Q: How does a nanobody grip a helical surface where greasy side chains lie among charged and polar ones? It has to cover the former without stranding the latter away from water. The target here is a four helix bundle protein from the Microgenomates group.

Target sequence: MVKTYKRVITFTDFEVYQRLYKLTLGIHKEILPKLPKAEQYSLKDQLSRSSKSPCALIAEAYARRTSSKEWRKYIREAIGECNESIVHVSLIRDLYSDKVDTNLCNRYIEEYNIAGKQLFRLGESWK

Starting nanobody: EVQLLESGGGLVQPGGSLRLSCAASGRLFSRATMGWFRQAPGKGREFVATIKWRSGKTYYGDSVKGRFTISRDNSKNTAYLQMNSLRAEDTAVYYCAAINLYRNSEGKWVVKIYWGQGTQVTVSS

Backbone model:
């Protein structure tokens, strides 16, 4: 007898989580290695942290999802980290255009804008 | 027109102090993260310090941490960099930056960076 198995739905199934996870990998693979050593403890560190944070904050929001106040709090924090990543990628674009492709930086900025809008909708939709 | 005006550079002995000032237009200053960067001869522009607009949170480059302090005075639309215990390797042109995060006409968050003209700091015996 073949049983139909329902898929377990969790925070990793959110479209915005998957988008942000890919952004984290892309930042660490395509942006950070191209920065000069002088930035190791400044822009690299700041962008590494801000790019990783949204996925962790979504997981935290999900764990606390029975409280709409806690849910919205952690989603707002995730939006904040997306905006921080926009600032850091913009600095990299403007300071290191000779080492990092400007078009690539602009694509990451656009992706963080999309993620920010998705997070806002996710935060408002969970009642 | 000029939106950032830097001052306070000069010649100082090792161990001495200087305070840099960066006056900005009110609209620019009130919403920008303010920062200082420096460029030594033959080197690229190096991060020195930033201070975030709303939180007032500060960040420093490793080479200046503990010696330099960034601050802002919103009543004067001015950011400051207090430089103490100066060393020869601090010799550089220091640039003020205003890092403005805003929503454009399409509703997207974008960043514009405004740079000052630079002010020379020379640490020499």
């Amino acid at each position: 007898m073949v049983k139909t198995y329902k898929r377990v739905i969790t925070f990793t199934d959110f479209e915005v989580y998957q988008r942000l996870y890919k952004l984290t990998l892309g930042i660490h693979k395509e942006i950070l290695p191209k920065l000069p050593k002088a930035e190791q403890y400044s822009l690299k560190d700041q962008l590494s942290r801000s790019s990783k944070s949204p996925c962790a904050l979504i997981a935290e929001a999900y764990a606390r999802r029975t409280s709409s106040k806690e849910w919205r709090k952690y989603i707002r924090e995730a939006i904040g980290e997306c905006n921080e990543s926009i600032v850091h990628v913009s600095l990299i674009r403007d300071l290191y255009s000779d080492k990092v492709d400007t078009n690539l930086c602009n694509r990451y900025i656009e992706e963080y804008n999309i993620a920010g809008k998705q997070l806002f909708r996710l935060g408002e939709s969970w009642k | 027109e000029v939106q950032l005006l830097e001052s306070g550079g000069g010649l100082v002995q090792p161990g001495g102090s200087l305070r840099l000032s960066c006056a900005a237009s009110g609209r620019l200053f009130s919403r920008a993260t303010m920062g200082w960067f420096r460029q030594a001869p033959g080197k690229g522009r190096e991060f020195v310090a930033t201070i975030k607009w709303r939180s007032g949170k500060t960040y420093y480059g490793d080479s200046v941490k503990g010696r330099f302090t960034i601050s802002r005075d919103n009543s004067k639309n001015t950011a400051y960099l207090q430089m103490n215990s100066l060393r020869a390797e601090d010799t550089a042109v220091y640039y003020c930056a205003a890092i403005n995060l805003y929503r454009n006409s399409e509703g997207k968050w974008v960043v514009k960076i405004y740079w000052g003209q630079g002010t020379q700091v020379t640490v020499s015996s």

A: The structures and outcomes are all predictions, and experiments might disagree. Numbering is sequential along each chain, with no antibody scheme. Residues are the nanobody's unless marked as the target's, and each trial mutates the best design so far, the parent.

Q: Trial 1 combines Y59F in CDR2 with I99P, K108A and I113V in CDR3. Y59 grazes target Q46 and R49, both isoleucines rest on target L91, and K108 forms a salt bridge with target E110. What happens to the bound state?

A: It is predicted to be destabilised, and no reliable pose emerges. Alanine cannot keep the salt bridge and proline may distort the loop, but the effects cannot be separated.

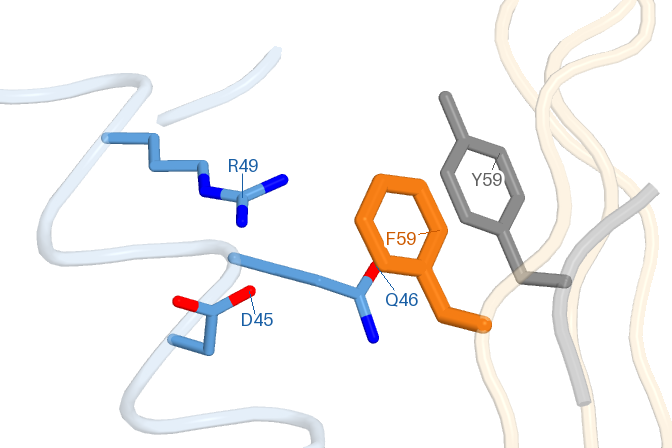
Y59F beside target D45, Q46 and R49, with the old side chain gray, the new one orange and target residues blue. Here and below, any dashes link polar atoms that lie close in one sampled model; the text follows the consensus of the predictions, so the two can differ.

Q: Trial 2 makes Y59G and, in CDR3, L101I, G107E and K108R. L101 lies against target N83 and V87, and G107 skims target K117. Does binding improve?

A: No, predicted binding declines, and the pose is uncertain. Arginine keeps the charge at 108, but that is not enough in this combination.

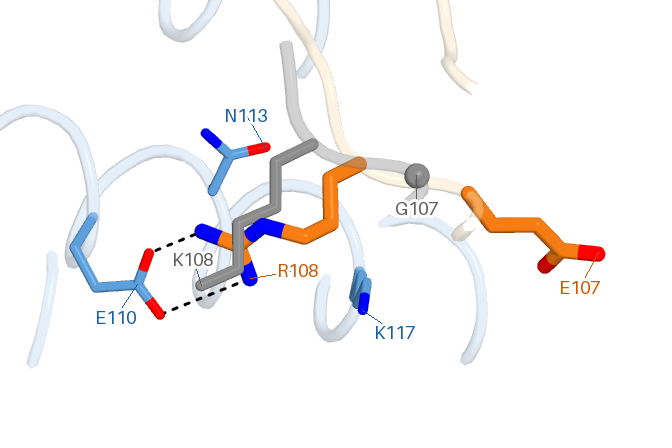
K108R and G107E with target E110, N113 and K117.

Q: Trial 3 is V111L. This CDR3 valine nestles against target I86, V87 and S90. Is it a downgrade?

A: Yes, a large predicted downgrade, with no dependable pose. Leucine is also hydrophobic but reaches farther, which suggests a spot with strict shape requirements.

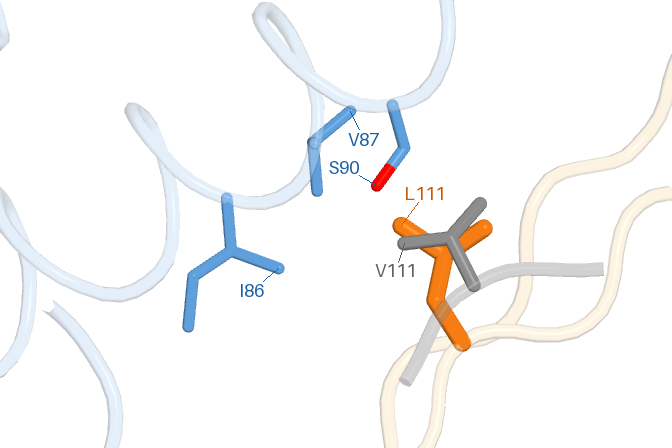
V111L with target I86, V87 and S90.

Q: Trial 4 is W109R in CDR3, where the tryptophan has a backbone hydrogen bond with target N113. How does the bound state respond?

A: It is destabilised in the model, and the placement becomes unclear. Arginine could in principle keep a backbone bond, so the ring probably contributes packing or supports the loop.

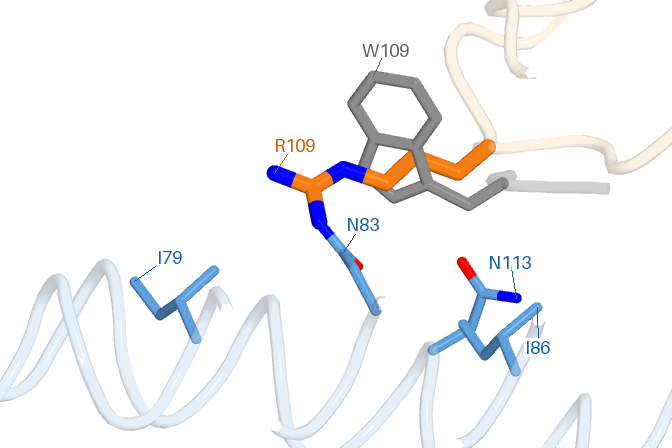
W109R laid onto the parent's pose, with target I79, N83, I86 and N113.

Q: Trial 5 combines Y59M, L101I, G107W and V111Y, changing two light contacts and two residues that sit on target V87. Is binding better than the parent's?

A: No, it is expected to be weaker, and no pose is trustworthy. Tyrosine may be too bulky at 111, though any of the others could contribute.

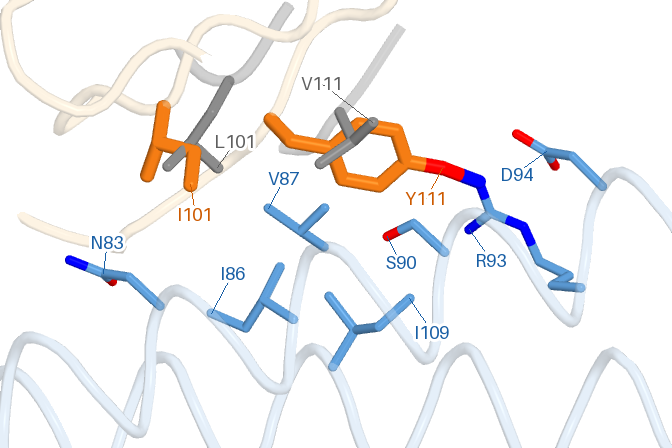
V111Y and L101I with target N83, I86, V87 and S90.

Q: Trial 6 makes K52D, Y59W, G107T and K108N. K52, in CDR2, pairs with target E84, as K108 does with target E110. Is this a step down?

A: Yes, a steep one in the prediction, without a settled pose. Both salt-bridging lysines go, and aspartate at 52 plausibly repels target E84.

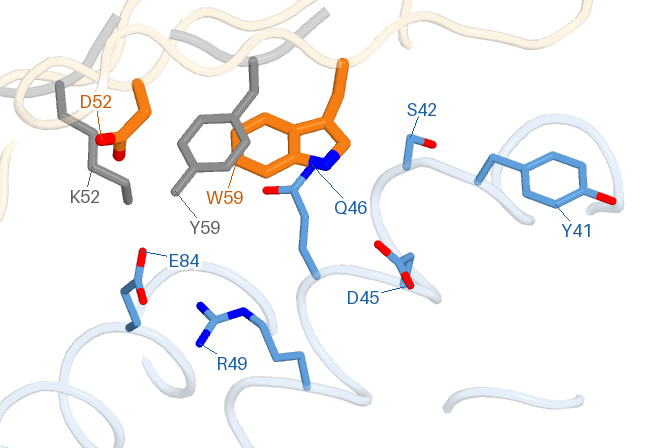
Y59W and K52D with target residues including Q46, R49 and E84.

Q: Trial 7 is K108W alone, replacing the partner of target E110. What is the effect on the bound state?

A: It is predicted to be stabilised, and this becomes the parent. W108 lies across target E110, N113 and I114. Covering that patch with a broad ring seems worth more than a salt bridge that competes with water.

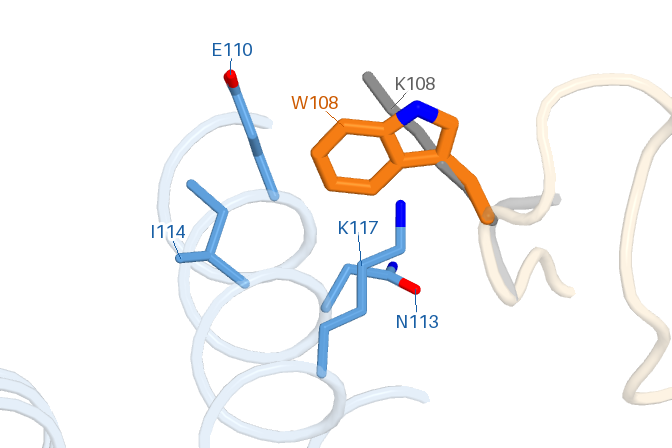
K108W with target E110, N113, I114 and K117.

Q: Trial 8 brings T33R, Y59T, R103L and G107K. T33 in CDR1 and R103 in CDR3 have no lasting contacts, Y59 now rests on target Q46, and G107 brushes target K117. Does binding improve?

A: Yes, predicted binding improves, and all four carry forward. R33 forms a salt bridge with target E84 and leans on target V87, while K107 gains a backbone hydrogen bond with target K117. T59 still meets target Q46, and L103 finds no steady partner. A second positive charge beside the glutamate is an attractive explanation, but no mutation is isolated.

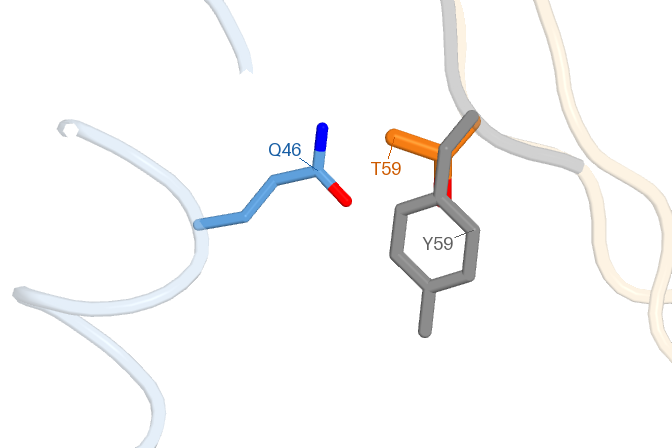
Y59T with target Q46.

Q: Trial 9 is K107Q, at the residue bonded to target K117. Should it count as a downgrade?

A: No, it is predicted to be a lateral move, so the parent stays. Glutamine keeps the backbone bond, although T59 loses touch with target Q46. The charge at 107 appears dispensable.

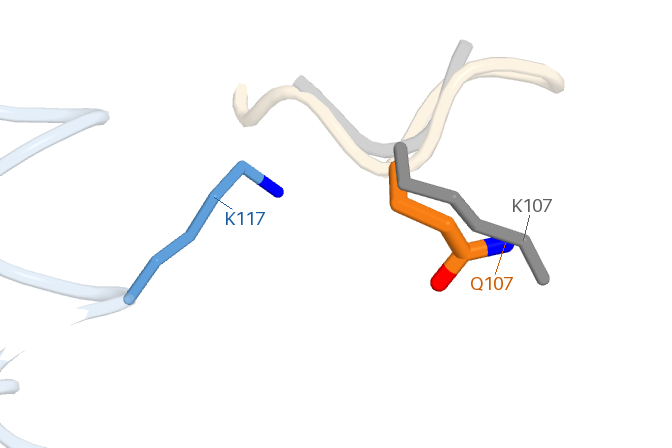
K107Q with target K117.

Q: Trial 10 makes F29H in CDR1, with W53L and R54I in CDR2. None of the old residues touches the target consistently. How is the bound state affected?

A: It is essentially unaltered in the model, and the parent is kept. The new residues make no regular contact either, which may be why they are tolerated.

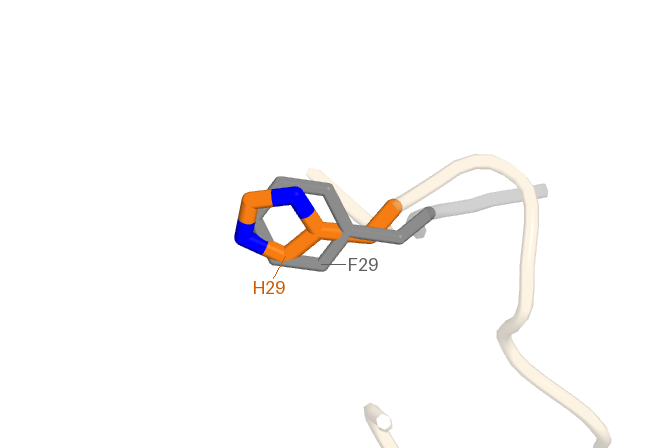
F29H, with no target residue close enough to draw.

Q: Trial 11 joins F29H and R54I with N100D, at a CDR3 position also lacking steady contact. Is binding any better?

A: Yes, computed binding improves, and all three enter the parent. None gains a persistent partner, so contacts do not explain it. Comparison with trial 10 points to N100D or to keeping W53, without settling which.

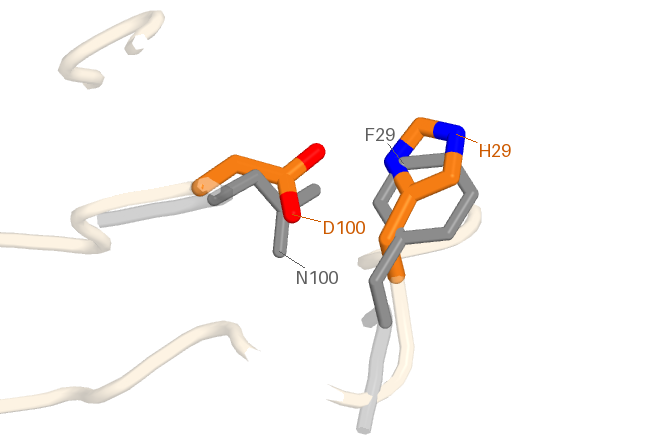
F29H and N100D, with no target residue near enough to show.

Q: Trial 12 makes T58K, K107G, W108K and V111A. T58 in CDR2 has no stable contact, K107 bonds to target K117, W108 now spans target E110, N113, I114 and K117, and V111 meets target I86, V87 and S90. Is it a downgrade?

A: Yes, a predicted downgrade. K108 regains the salt bridge with target E110, but G107 only grazes target K117, A111 keeps just target V87, and K58 engages nothing steadily. The combined loss of packing and the backbone bond is the likely cost.

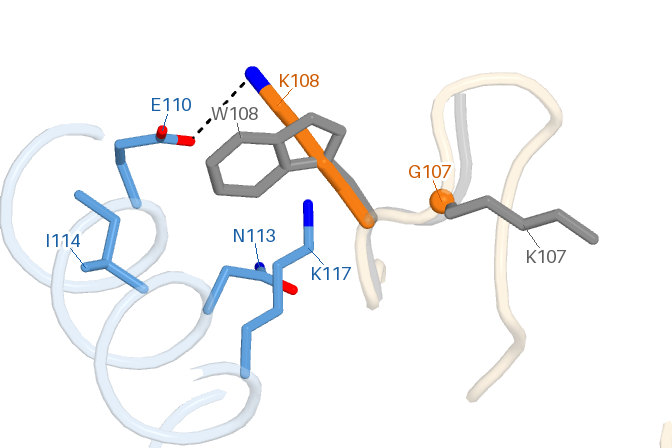
W108K and K107G with target E110, N113, I114 and K117.

Q: Trial 13 is V111I, adding one carbon against target I86, V87 and S90. What does that do to the bound state?

A: It is predicted to be greatly destabilised. I111 keeps target V87 and S90 but loses target I86. Meanwhile L101 leaves target V87, K107 loses its bond to target K117, and I113 shifts from target D94 to target S90. The extra bulk seems to push the whole loop out of position.

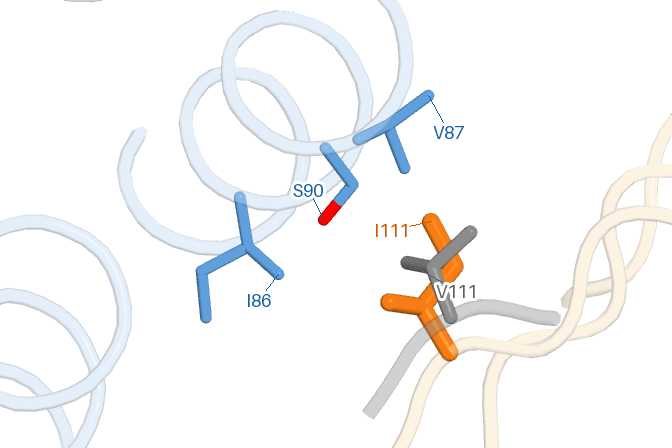
V111I with target I86, V87 and S90.

Q: Trial 14 is I113V, shortening a side chain that rests on target L91 and D94. Does binding improve?

A: No, predicted binding is on a par, and the parent stands. V113 only brushes those residues, W108 loses target K117, and W109 loses a contact with target N83. Apparently this part of the interface has some slack.

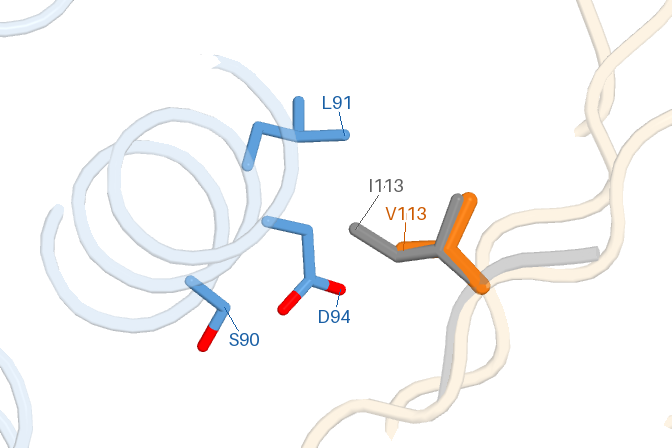
I113V with target S90, L91 and D94.

Q: Trial 15 combines R33S, W109F and V111F. R33 engages target E84 and V87, W109 target N83 and N113, and V111 the patch around target V87. Is this a step down?

A: Yes, a large one by prediction, with no credible pose. Phenylalanine probably crowds position 111, while serine cannot form the salt bridge. Each mutation's share is unknown.

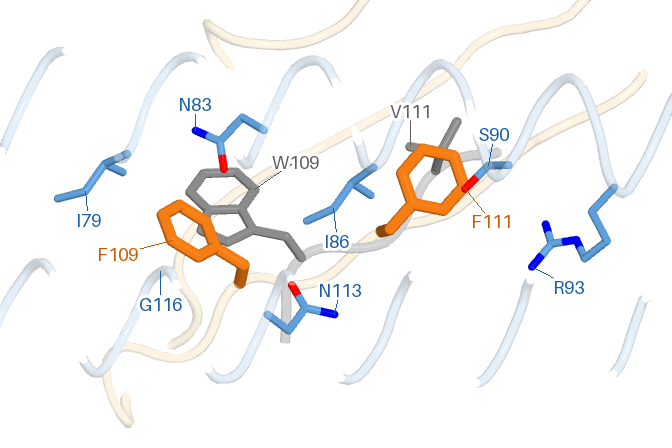
W109F and V111F with target residues including N83, I86, S90 and N113.

Q: Trial 16 makes R33V, L101N, W108F and I113F. The old residues meet target E84, V87, I114 and L91 respectively, among others. How does the bound state fare?

A: It is strongly destabilised in the model, and the pose is unresolved. Losing a charge pair and placing a polar amide on a greasy patch could both hurt, as could either new ring.

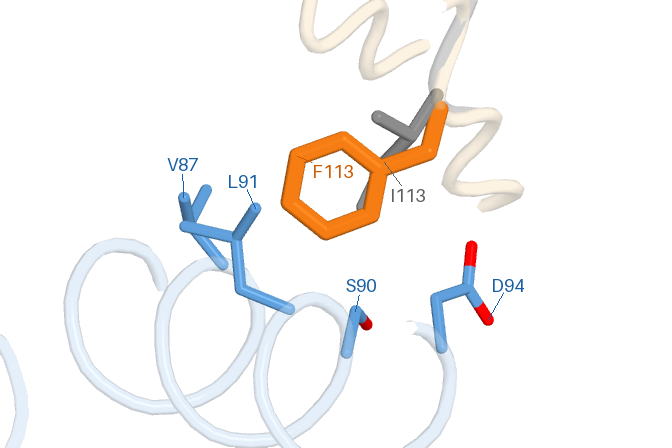
I113F laid onto the parent's pose, with target V87, S90, L91 and D94.

Q: Trial 17 is K107Y, at the backbone bond with target K117. Does it bind better than the parent?

A: No, predicted binding declines. Y107 only skims target K117, though I113 gains contact with target S90. Since lysine and glutamine support the bond while glycine and tyrosine do not, a long, flexible side chain may help position the backbone.

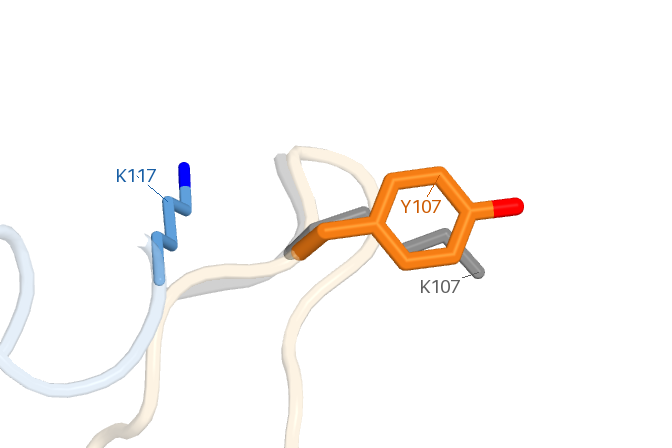
K107Y with target K117.

Q: Trial 18 combines R33Y, L101W, W108A and V111L. R33, L101 and V111 converge on target V87, and W108 covers the patch around target I114. Is it a downgrade?

A: Yes, a severe predicted downgrade, with no convincing pose. V111L is already very costly alone in the starting design. The new rings may add crowding, while alanine gives up the tryptophan's surface.

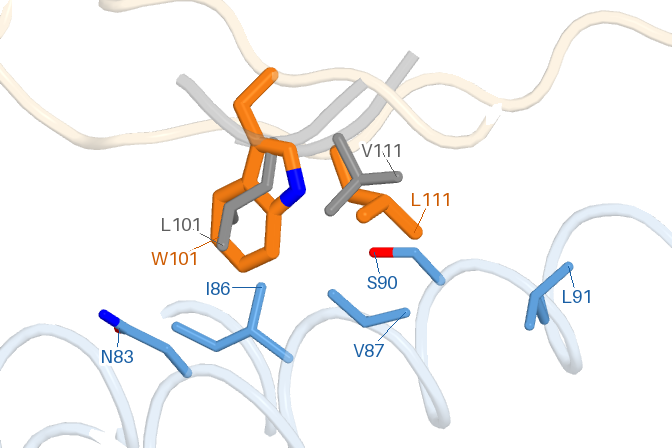
L101W and V111L laid onto the parent's pose, with target N83, I86, V87, S90 and L91.

Q: Which design comes out best overall?

A: The design from trial 11, carrying F29H, T33R, R54I, Y59T, N100D, R103L, G107K and K108W. It is predicted to bind far better than the start, with a confidently modelled interface.

Its sequence: EVQLLESGGGLVQPGGSLRLSCAASGRLHSRARMGWFRQAPGKGREFVATIKWISGKTTYGDSVKGRFTISRDNSKNTAYLQMNSLRAEDTAVYYCAAIDLYLNSEKWWVVKIYWGQGTQVTVSS

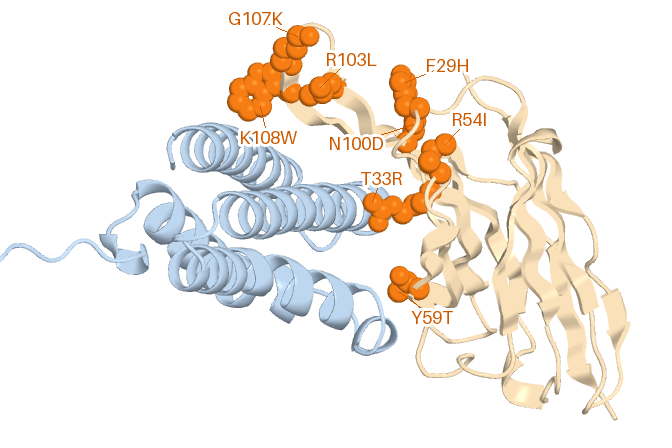
The whole final complex, with the target pale blue, the nanobody pale orange and side chains that differ from the start as orange spheres.

Q: What does this target want from a binder?

A: The predictions favor closely fitted hydrophobic side chains along target I86, V87, L91 and L95, supplied by I99, L101, V111 and I113 with support from framework F37 and W115. Beside that strip, they favor positive charges at 33 and 52 facing target E84. They also favor tryptophan at 108 over target E110, N113, I114 and K117, tryptophan at 109 by target N83 and N113, and lysine or glutamine at 107 for the backbone bond to target K117.

Above all, they argue against enlarging V111, even by one carbon. Arginine at 109 and tyrosine at 107 also fare poorly, as do combinations that remove a partner of target E84. Position 113 accepts valine, and the noncontacting positions 29, 53 and 54 appear to leave room for change.